Engineer: An exposed phenylalanine on a strand marks this site on the target, a DUF411 domain-containing protein. The binder is a 64-residue helical minibinder.

Target: MKPVFEKSLPRRSALGLIGAGALALLSPAARAAAAPSREITIYKSPYCGCCGSWTKILRKHGFEAKVFKMNDLSRVKQQAKLPGNLESCHTAVIDGYFVEGHVPVEAIEKMLTERPRIAGIAVGGMPSGSPGMPGPDPEPYDVVAYTADGRQDVYMSYR

Starting binder: DFNKYLDFFINKDKDPNFWKKIKEFSEKDPELKKYMEKVEYGEMDEKDMKKFFKLVMKYLKKLQ

A model of the two together, with the target as the first chain:
Amino acid sequence: MKPVFEKSLPRRSALGLIGAGALALLSPAARAAAAPSREITIYKSPYCGCCGSWTKILRKHGFEAKVFKMNDLSRVKQQAKLPGNLESCHTAVIDGYFVEGHVPVEAIEKMLTERPRIAGIAVGGMPSGSPGMPGPDPEPYDVVAYTADGRQDVYMSYR
Amino acid sequence: DFNKYLDFFINKDKDPNFWKKIKEFSEKDPELKKYMEKVEYGEMDEKDMKKFFKLVMKYLKKLQ
């Protein structure tokens, strides 16, 4: 199982001779980045009420949702390169990423900030307690990051 | 062909400037603006999507 995040220490070349003066200049600079796009396109089943609840949560958090309602989402999921075990009742596109299912806003914002080299993030199925999925017994669930070639790794876990 | 338009839209939606361009077109076309409002403030069904995609493609061809 390969992690989807960069994990290895880069091999250092001849630049390792940095003197004491260079040490003082290595403070982490917060790079000014353009604000992430908050425009999200949602393709949903007409029969999924929980997708509507998820959309309302996104709008409350400042996302500009554009909603397409269609009976067959297979082409959208195929374009997303979505693994079958991660399928849910709606598929969204934001700023070059795919978002599948009831993904928390926190996970979407983390992804848009970190810009990992992935196709998207997903919550498979409709776990009770995920955003837009009320239920008497919340389930633990993972937000899974996946790549276009089918690698998967846990991105965030929720209990 | 709806599926061909859909595939095109999903692919272009990866470009952050795509919806900005559609919004610019809608400022000049009341019919397109009506569809933009429906998708942004409501939900757009397949019948309306077909008309919307066709109209957007008309404008994109003018830029070629």
């Amino acid at each position: 199982m390969k992690p989807v995040f960069e994990k290895s220490l880069p091999r250092r070349s001849a630049l390792g001779l940095i003197g004491a003066g260079a040490l003082a200049l290595l403070s982490p600079a917060a790079r000014a980045a353009a604000a992430p796009s908050r425009e999200i396109t949602i393709y949903k089943s007409p029969y999924c009420g929980c997708c509507g609840s998820w959309t309302k949560i996104l709008r409350k958090h400042g996302f500009e949702a554009k909603v397409f309602k269609m009976n067959d989402l297979s082409r959208v999921k195929q374009q997303a390169k979505l693994p079958g075990n991660l399928e849910s009742c709606h598929t969204a596109v934001i700023d070059g990423y795919f978002v599948e299912g009831h993904v928390p806003v926190e996970a979407i914002e983390k992804m848009l900030t970190e810009r990992p080299r992935i196709a998207g993030i997903a919550v498979g199925g409709m776990p009770s307690g995920s955003p837009g999925m009320p239920g008497p017994d919340p389930e633990p669930y993972d937000v899974v990051a996946y790549t276009a070639d089918g690698r998967q790794d846990v991105y965030m876990s929720y209990r | 062909d709806f599926n061909k338009y859909l595939d095109f839209f999903i692919n272009k939606d990866k470009d952050p400037n795509f919806w900005k361009k559609i919004k610019e077109f809608s400022e000049k076309d009341p019919e397109l603006k009506k569809y933009m409002e429906k998708v942004e403030y409501g939900e757009m069904d397949e019948k309306d999507m077909k008309k919307f995609f066709k109209l957007v493609m008309k404008y994109l061809k003018k830029l070629q």

Analyst: That is target F68, with binder W19, V39, M44, M49, F52 and F53 gathered around it. Every structure and outcome here is a computed prediction, not a laboratory measurement.

Engineer: Is a candidate with binder substitutions D7N and D45E worth pursuing?

Analyst: No, it is predicted to bind far worse. In helix 1, neutral N7 hydrogen-bonds to target Q79 but gives up the salt bridge to target R75. Loop residue E45 moves against target K69. The lost charge may matter, though neither substitution is isolated.

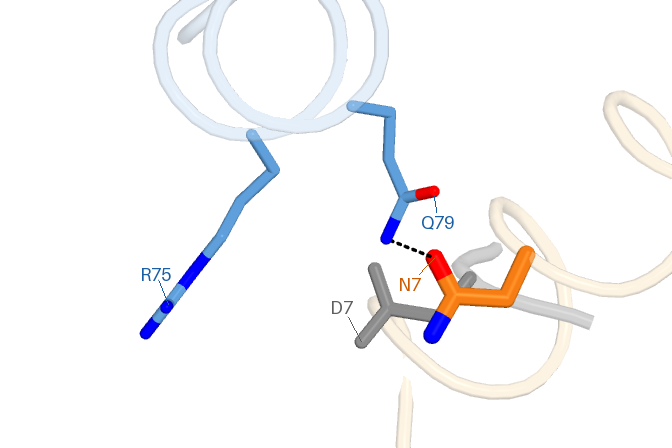
D7N, with the old side chain gray, the new one orange, and target R75 and Q79 blue. Only one of the repeated predictions is pictured each time, with dashes for its possible hydrogen bonds; a bond that most other predictions lack is treated as absent in the text.

Engineer: Is F2Y, V39I, E43D and M44L worse than the baseline, our best design so far?

Analyst: Yes, predicted binding is far worse. Y2 and I39 behave like their predecessors. In the loop, shorter D43 loses the salt bridges to target K44 and K69, while L44 loses the backbone bonds to target V67 and K69. That suggests the loop is responsible.

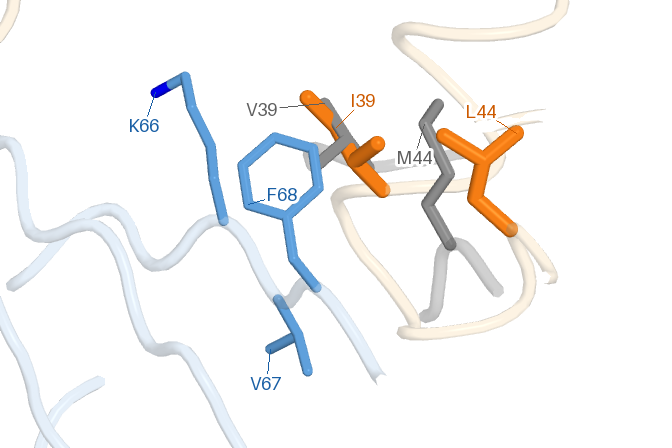
V39I and M44L beside target K66, V67 and F68.

Engineer: Is binding better after D7N, I10M, D13G and M49H, or not?

Analyst: Not better; it is modelled as much worse. M10 keeps its partners and H49 adds some, but N7 again lacks the salt bridge. Glycine, having no side chain, also forfeits D13's hold on target T41 and V93.

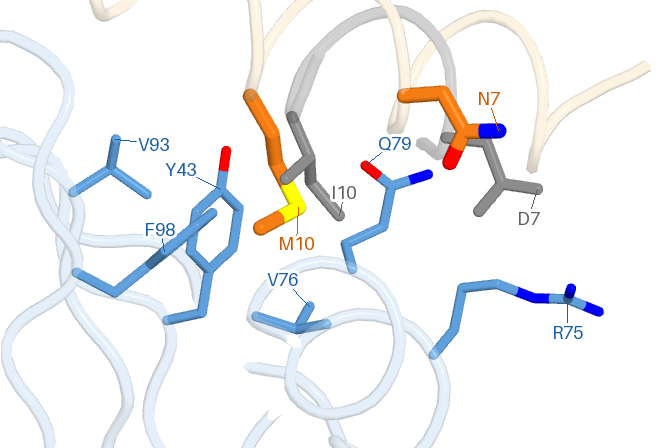
I10M and D7N near target Y43, R75, V76, Q79 and F98.

Engineer: I only have budget for improved binding. Does I10V with E46R qualify?

Analyst: It doesn't; predicted binding goes down. Smaller V10 retains its neighbours, although binder D13 loses its bond to target T41. In helix 4, R46 trades contacts with target M70 and N71 for a backbone bond to target K69. Positive charge may suit this lysine-rich strand poorly.

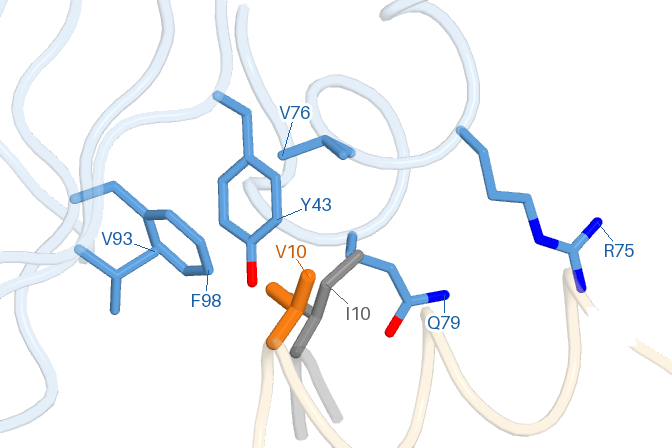
I10V among target Y43, V76, Q79 and F98.

Engineer: Does P16S with V39A weaken or strengthen the association?

Analyst: It weakens it in the prediction. Position 16 still only grazes target D95, and A39 in helix 3 keeps valine's contacts with target K66, V67 and F68. Those contacts don't explain the decline.

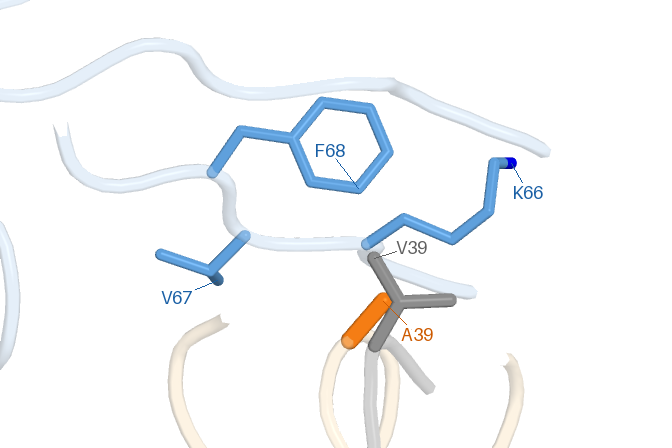
V39A against target K66, V67 and F68.

Engineer: Is the candidate with L6M, D13S, E40Y and E46D worth pursuing?

Analyst: No, expect far weaker binding. M6 lets go of target R75, Y40 leaves target K66, and D46 leaves target M70. S13 hydrogen-bonds to target Y43 instead of T41. Binder E43 also loses its salt bridges, so the blame is hard to place.

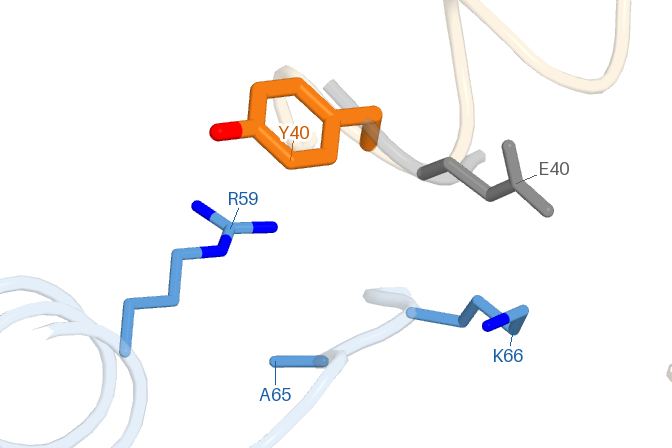
E40Y near target R59, A65 and K66.

Engineer: Is V39A with F52I worse than the baseline?

Analyst: Yes, it is predicted to be worse. Both original side chains touch target F68, and neither replacement does. Shrinking them together probably leaves that ring less well covered.

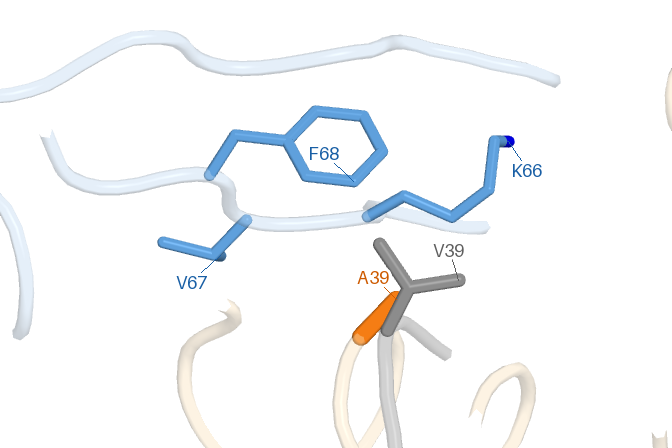
V39A alongside target K66, V67 and F68.

Engineer: Is binding better after F2M, D13E, E40Y and E43I?

Analyst: No, it is computed to be far worse. Isoleucine cannot make E43's salt bridges to target K44 and K69, but the candidate has no reliable placement, so its new contacts are unknown.

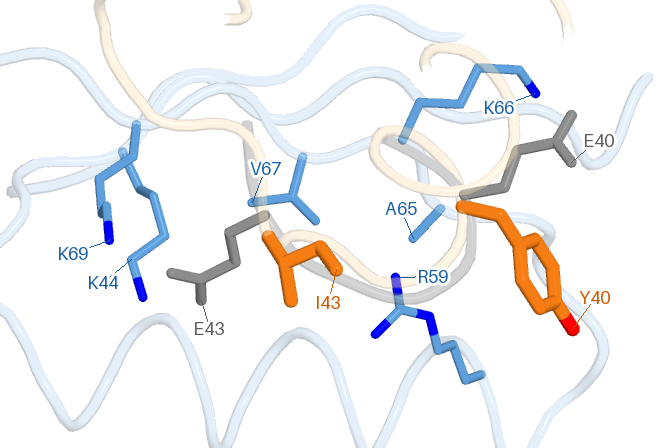
E40Y and E43I laid onto the baseline's pose, near target K44, R59, K66 and K69.

Engineer: Does M49V with F52W earn a place in my budget?

Analyst: It doesn't; predicted binding drops sharply. Both helix 4 positions still touch target F68, so the partners alone don't account for it. Branched valine and bulky tryptophan may simply fit less well around the ring.

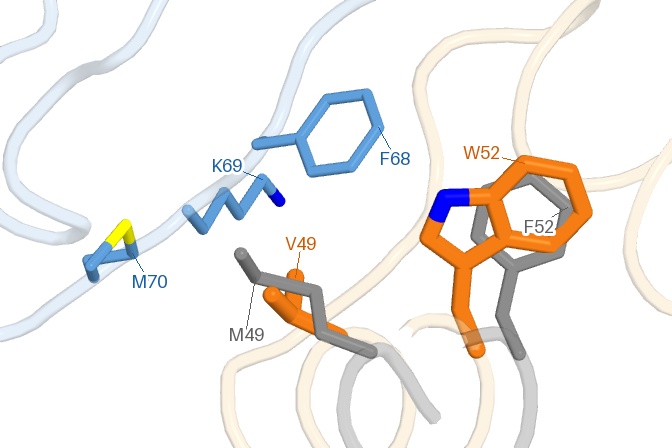
M49V and F52W beside target F68, K69 and M70.

Engineer: Does K14E with M44R weaken or strengthen the association?

Analyst: It greatly weakens the modelled association, leaving no dependable bound arrangement. In the baseline, K14 rests on target F98 and M44 on target F68. Reversing one charge and putting another into a hydrophobic cluster could each be costly.

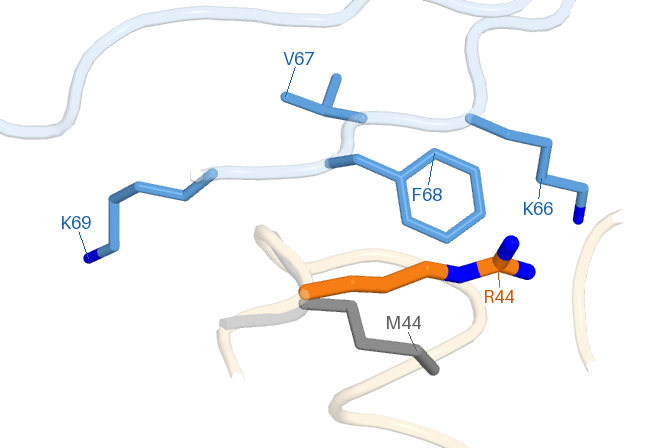
M44R with target K66, V67, F68 and K69.

Engineer: Is L6V, I10L, M44T and F53R worth pursuing?

Analyst: No, it is predicted to bind much worse. V6 keeps its partners and T44 still bonds to the target strand, but L10 loses target F98 and R53 loses target F68. Reduced packing on those aromatic rings is a plausible cause. The starting design remains the baseline.

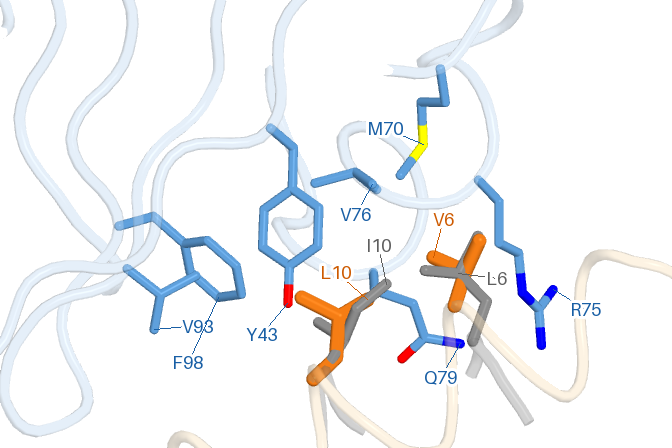
I10L and L6V near target M70, R75, V76 and F98.

Engineer: Is K14R with E40D worse than the baseline?

Analyst: No, predicted binding is better, and both substitutions carry forward. R14 stays on target F98 and adds a backbone bond to target G96. D40 exchanges a backbone bond to target R59 and packing on target K66 for a salt bridge with that lysine. Either gain might outweigh binder V39 losing its backbone bond to target V67.

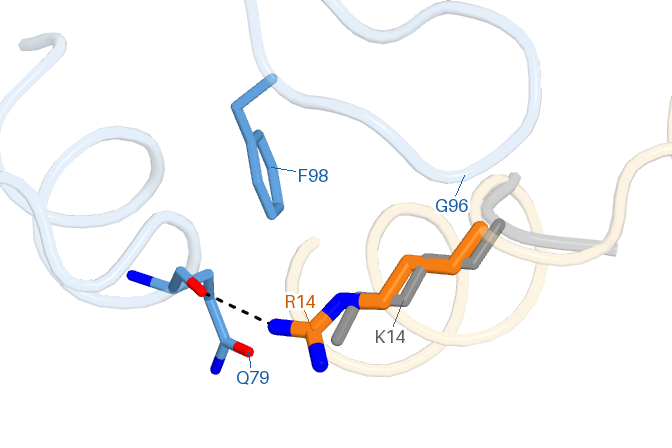
K14R beside target Q79, G96 and F98.

Engineer: Is binding better after V39A and L63A, or not?

Analyst: Not better; it is predicted to be about the same, so the baseline stays. A39 keeps its packing and regains the bond to target V67, while binder E43 loses contacts. Position 63 has no lasting target contact either way. Valine at 39 therefore looks dispensable in this background.

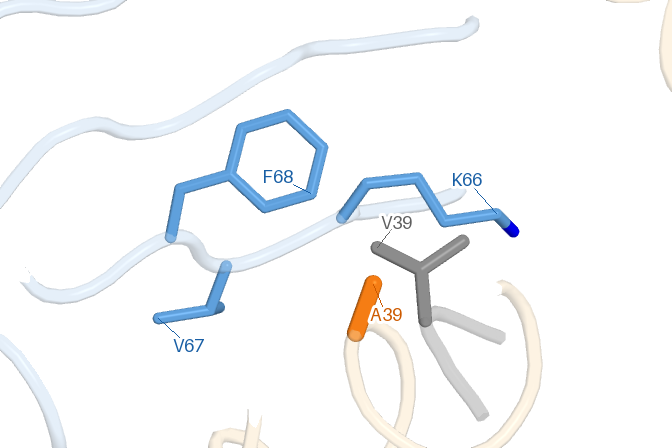
V39A next to target K66, V67 and F68.

Engineer: On my budget, does M36Y with M44A qualify?

Analyst: It doesn't; computed binding falls steeply. Y36 newly reaches target K66 from helix 3, but A44 loses methionine's packing on target F68 and its backbone bond to target V67. Truncating that hydrophobic side chain is the likelier cause.

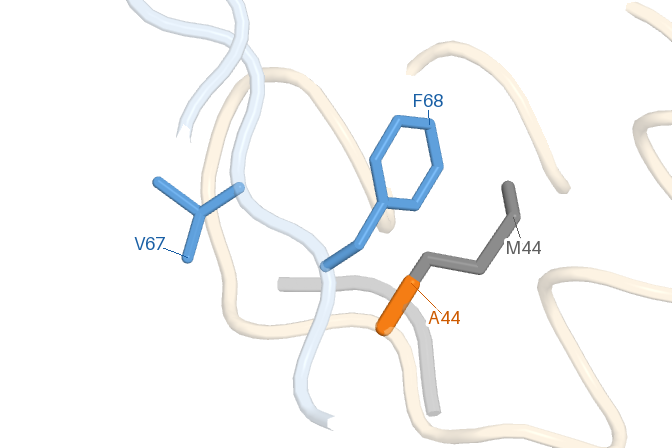
M44A beside target V67 and F68.

Engineer: Do D15A, M36Y, K62E and L63A weaken or strengthen the association?

Analyst: They strengthen it in the prediction, and all join the baseline. Y36 hydrogen-bonds to target K66, where methionine has no steady contact, and binder V39 and G42 gain backbone bonds to target V67 and K69. Positions 15, 62 and 63 stay off the interface. Tyrosine's hydroxyl is a tempting explanation, but the others could help indirectly.

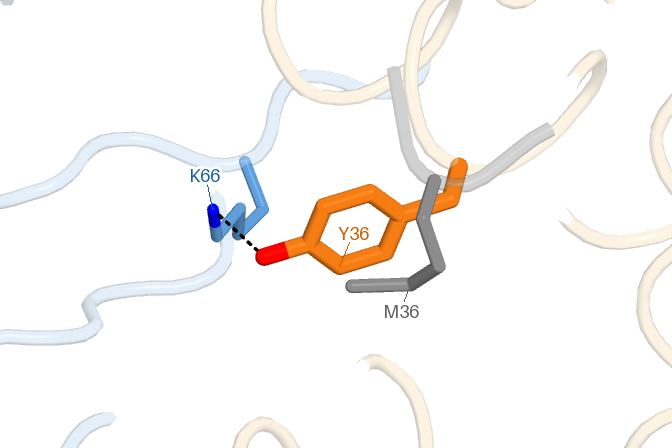
M36Y beside target K66.

Engineer: Is L6Q, D40E, M49F and F52V worse than that baseline?

Analyst: Yes, it is predicted to be far worse, with no trustworthy pose to inspect. In the baseline, L6 lies against target R75 and V76, D40 pairs with target K66, and M49 and F52 cover target F68. A polar residue at 6 and a reshaped cluster may disturb both patches.

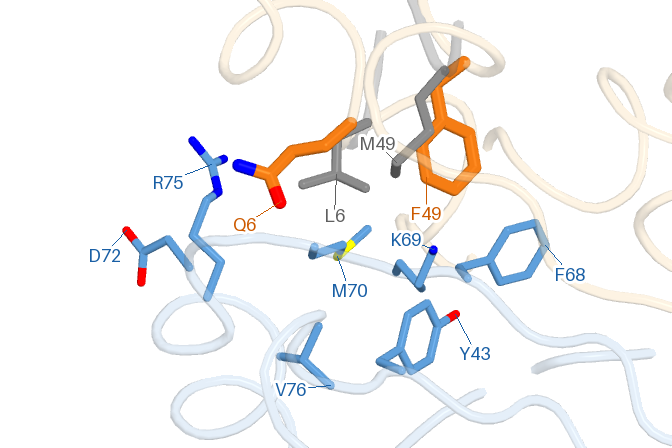
L6Q and M49F near target F68, M70, R75 and V76.

Engineer: Which design comes out best overall?

Analyst: The one carrying K14R, D15A, M36Y, E40D, K62E and L63A. Its interface is confidently modelled, and its predicted binding is far better than the start's.

Final binder: DFNKYLDFFINKDRAPNFWKKIKEFSEKDPELKKYYEKVDYGEMDEKDMKKFFKLVMKYLKEAQ

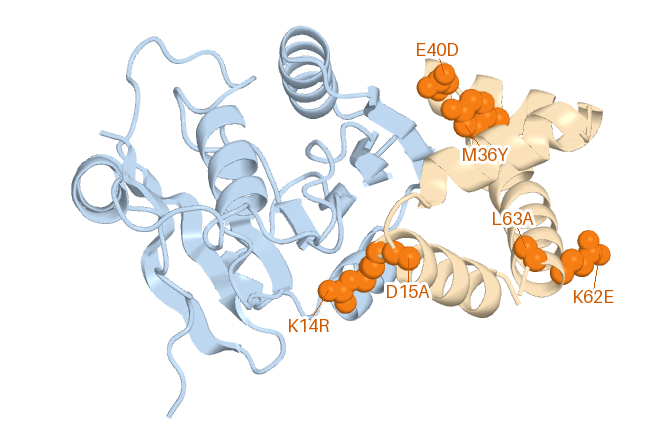
The final complex, with the target pale blue, the binder pale orange and side chains that differ from the start as orange spheres.

Engineer: What does this target want from a binder?

Analyst: The predictions favor a hydrophobic cradle for target F68, built from binder F9, W19, V39, M44, M49, F52 and F53, although alanine can serve at 39. Backbone bonds from binder 39, 42, 44 and 46 fasten it to target V67 and K69.

On helix 1, they favor aliphatic L6 and I10 against target V76, acidic D7 facing target R75, D13 bonding to target T41, and long, basic R14 over target F98. On helix 3, Y36 and D40 offer target K66 a hydroxyl and a negative charge.

They argue against replacing binder M44, resizing M49 or F52, putting charge into the cradle, or neutralizing D7. Each of those comes bundled with other substitutions, so these cautions are inferences from groups of changes.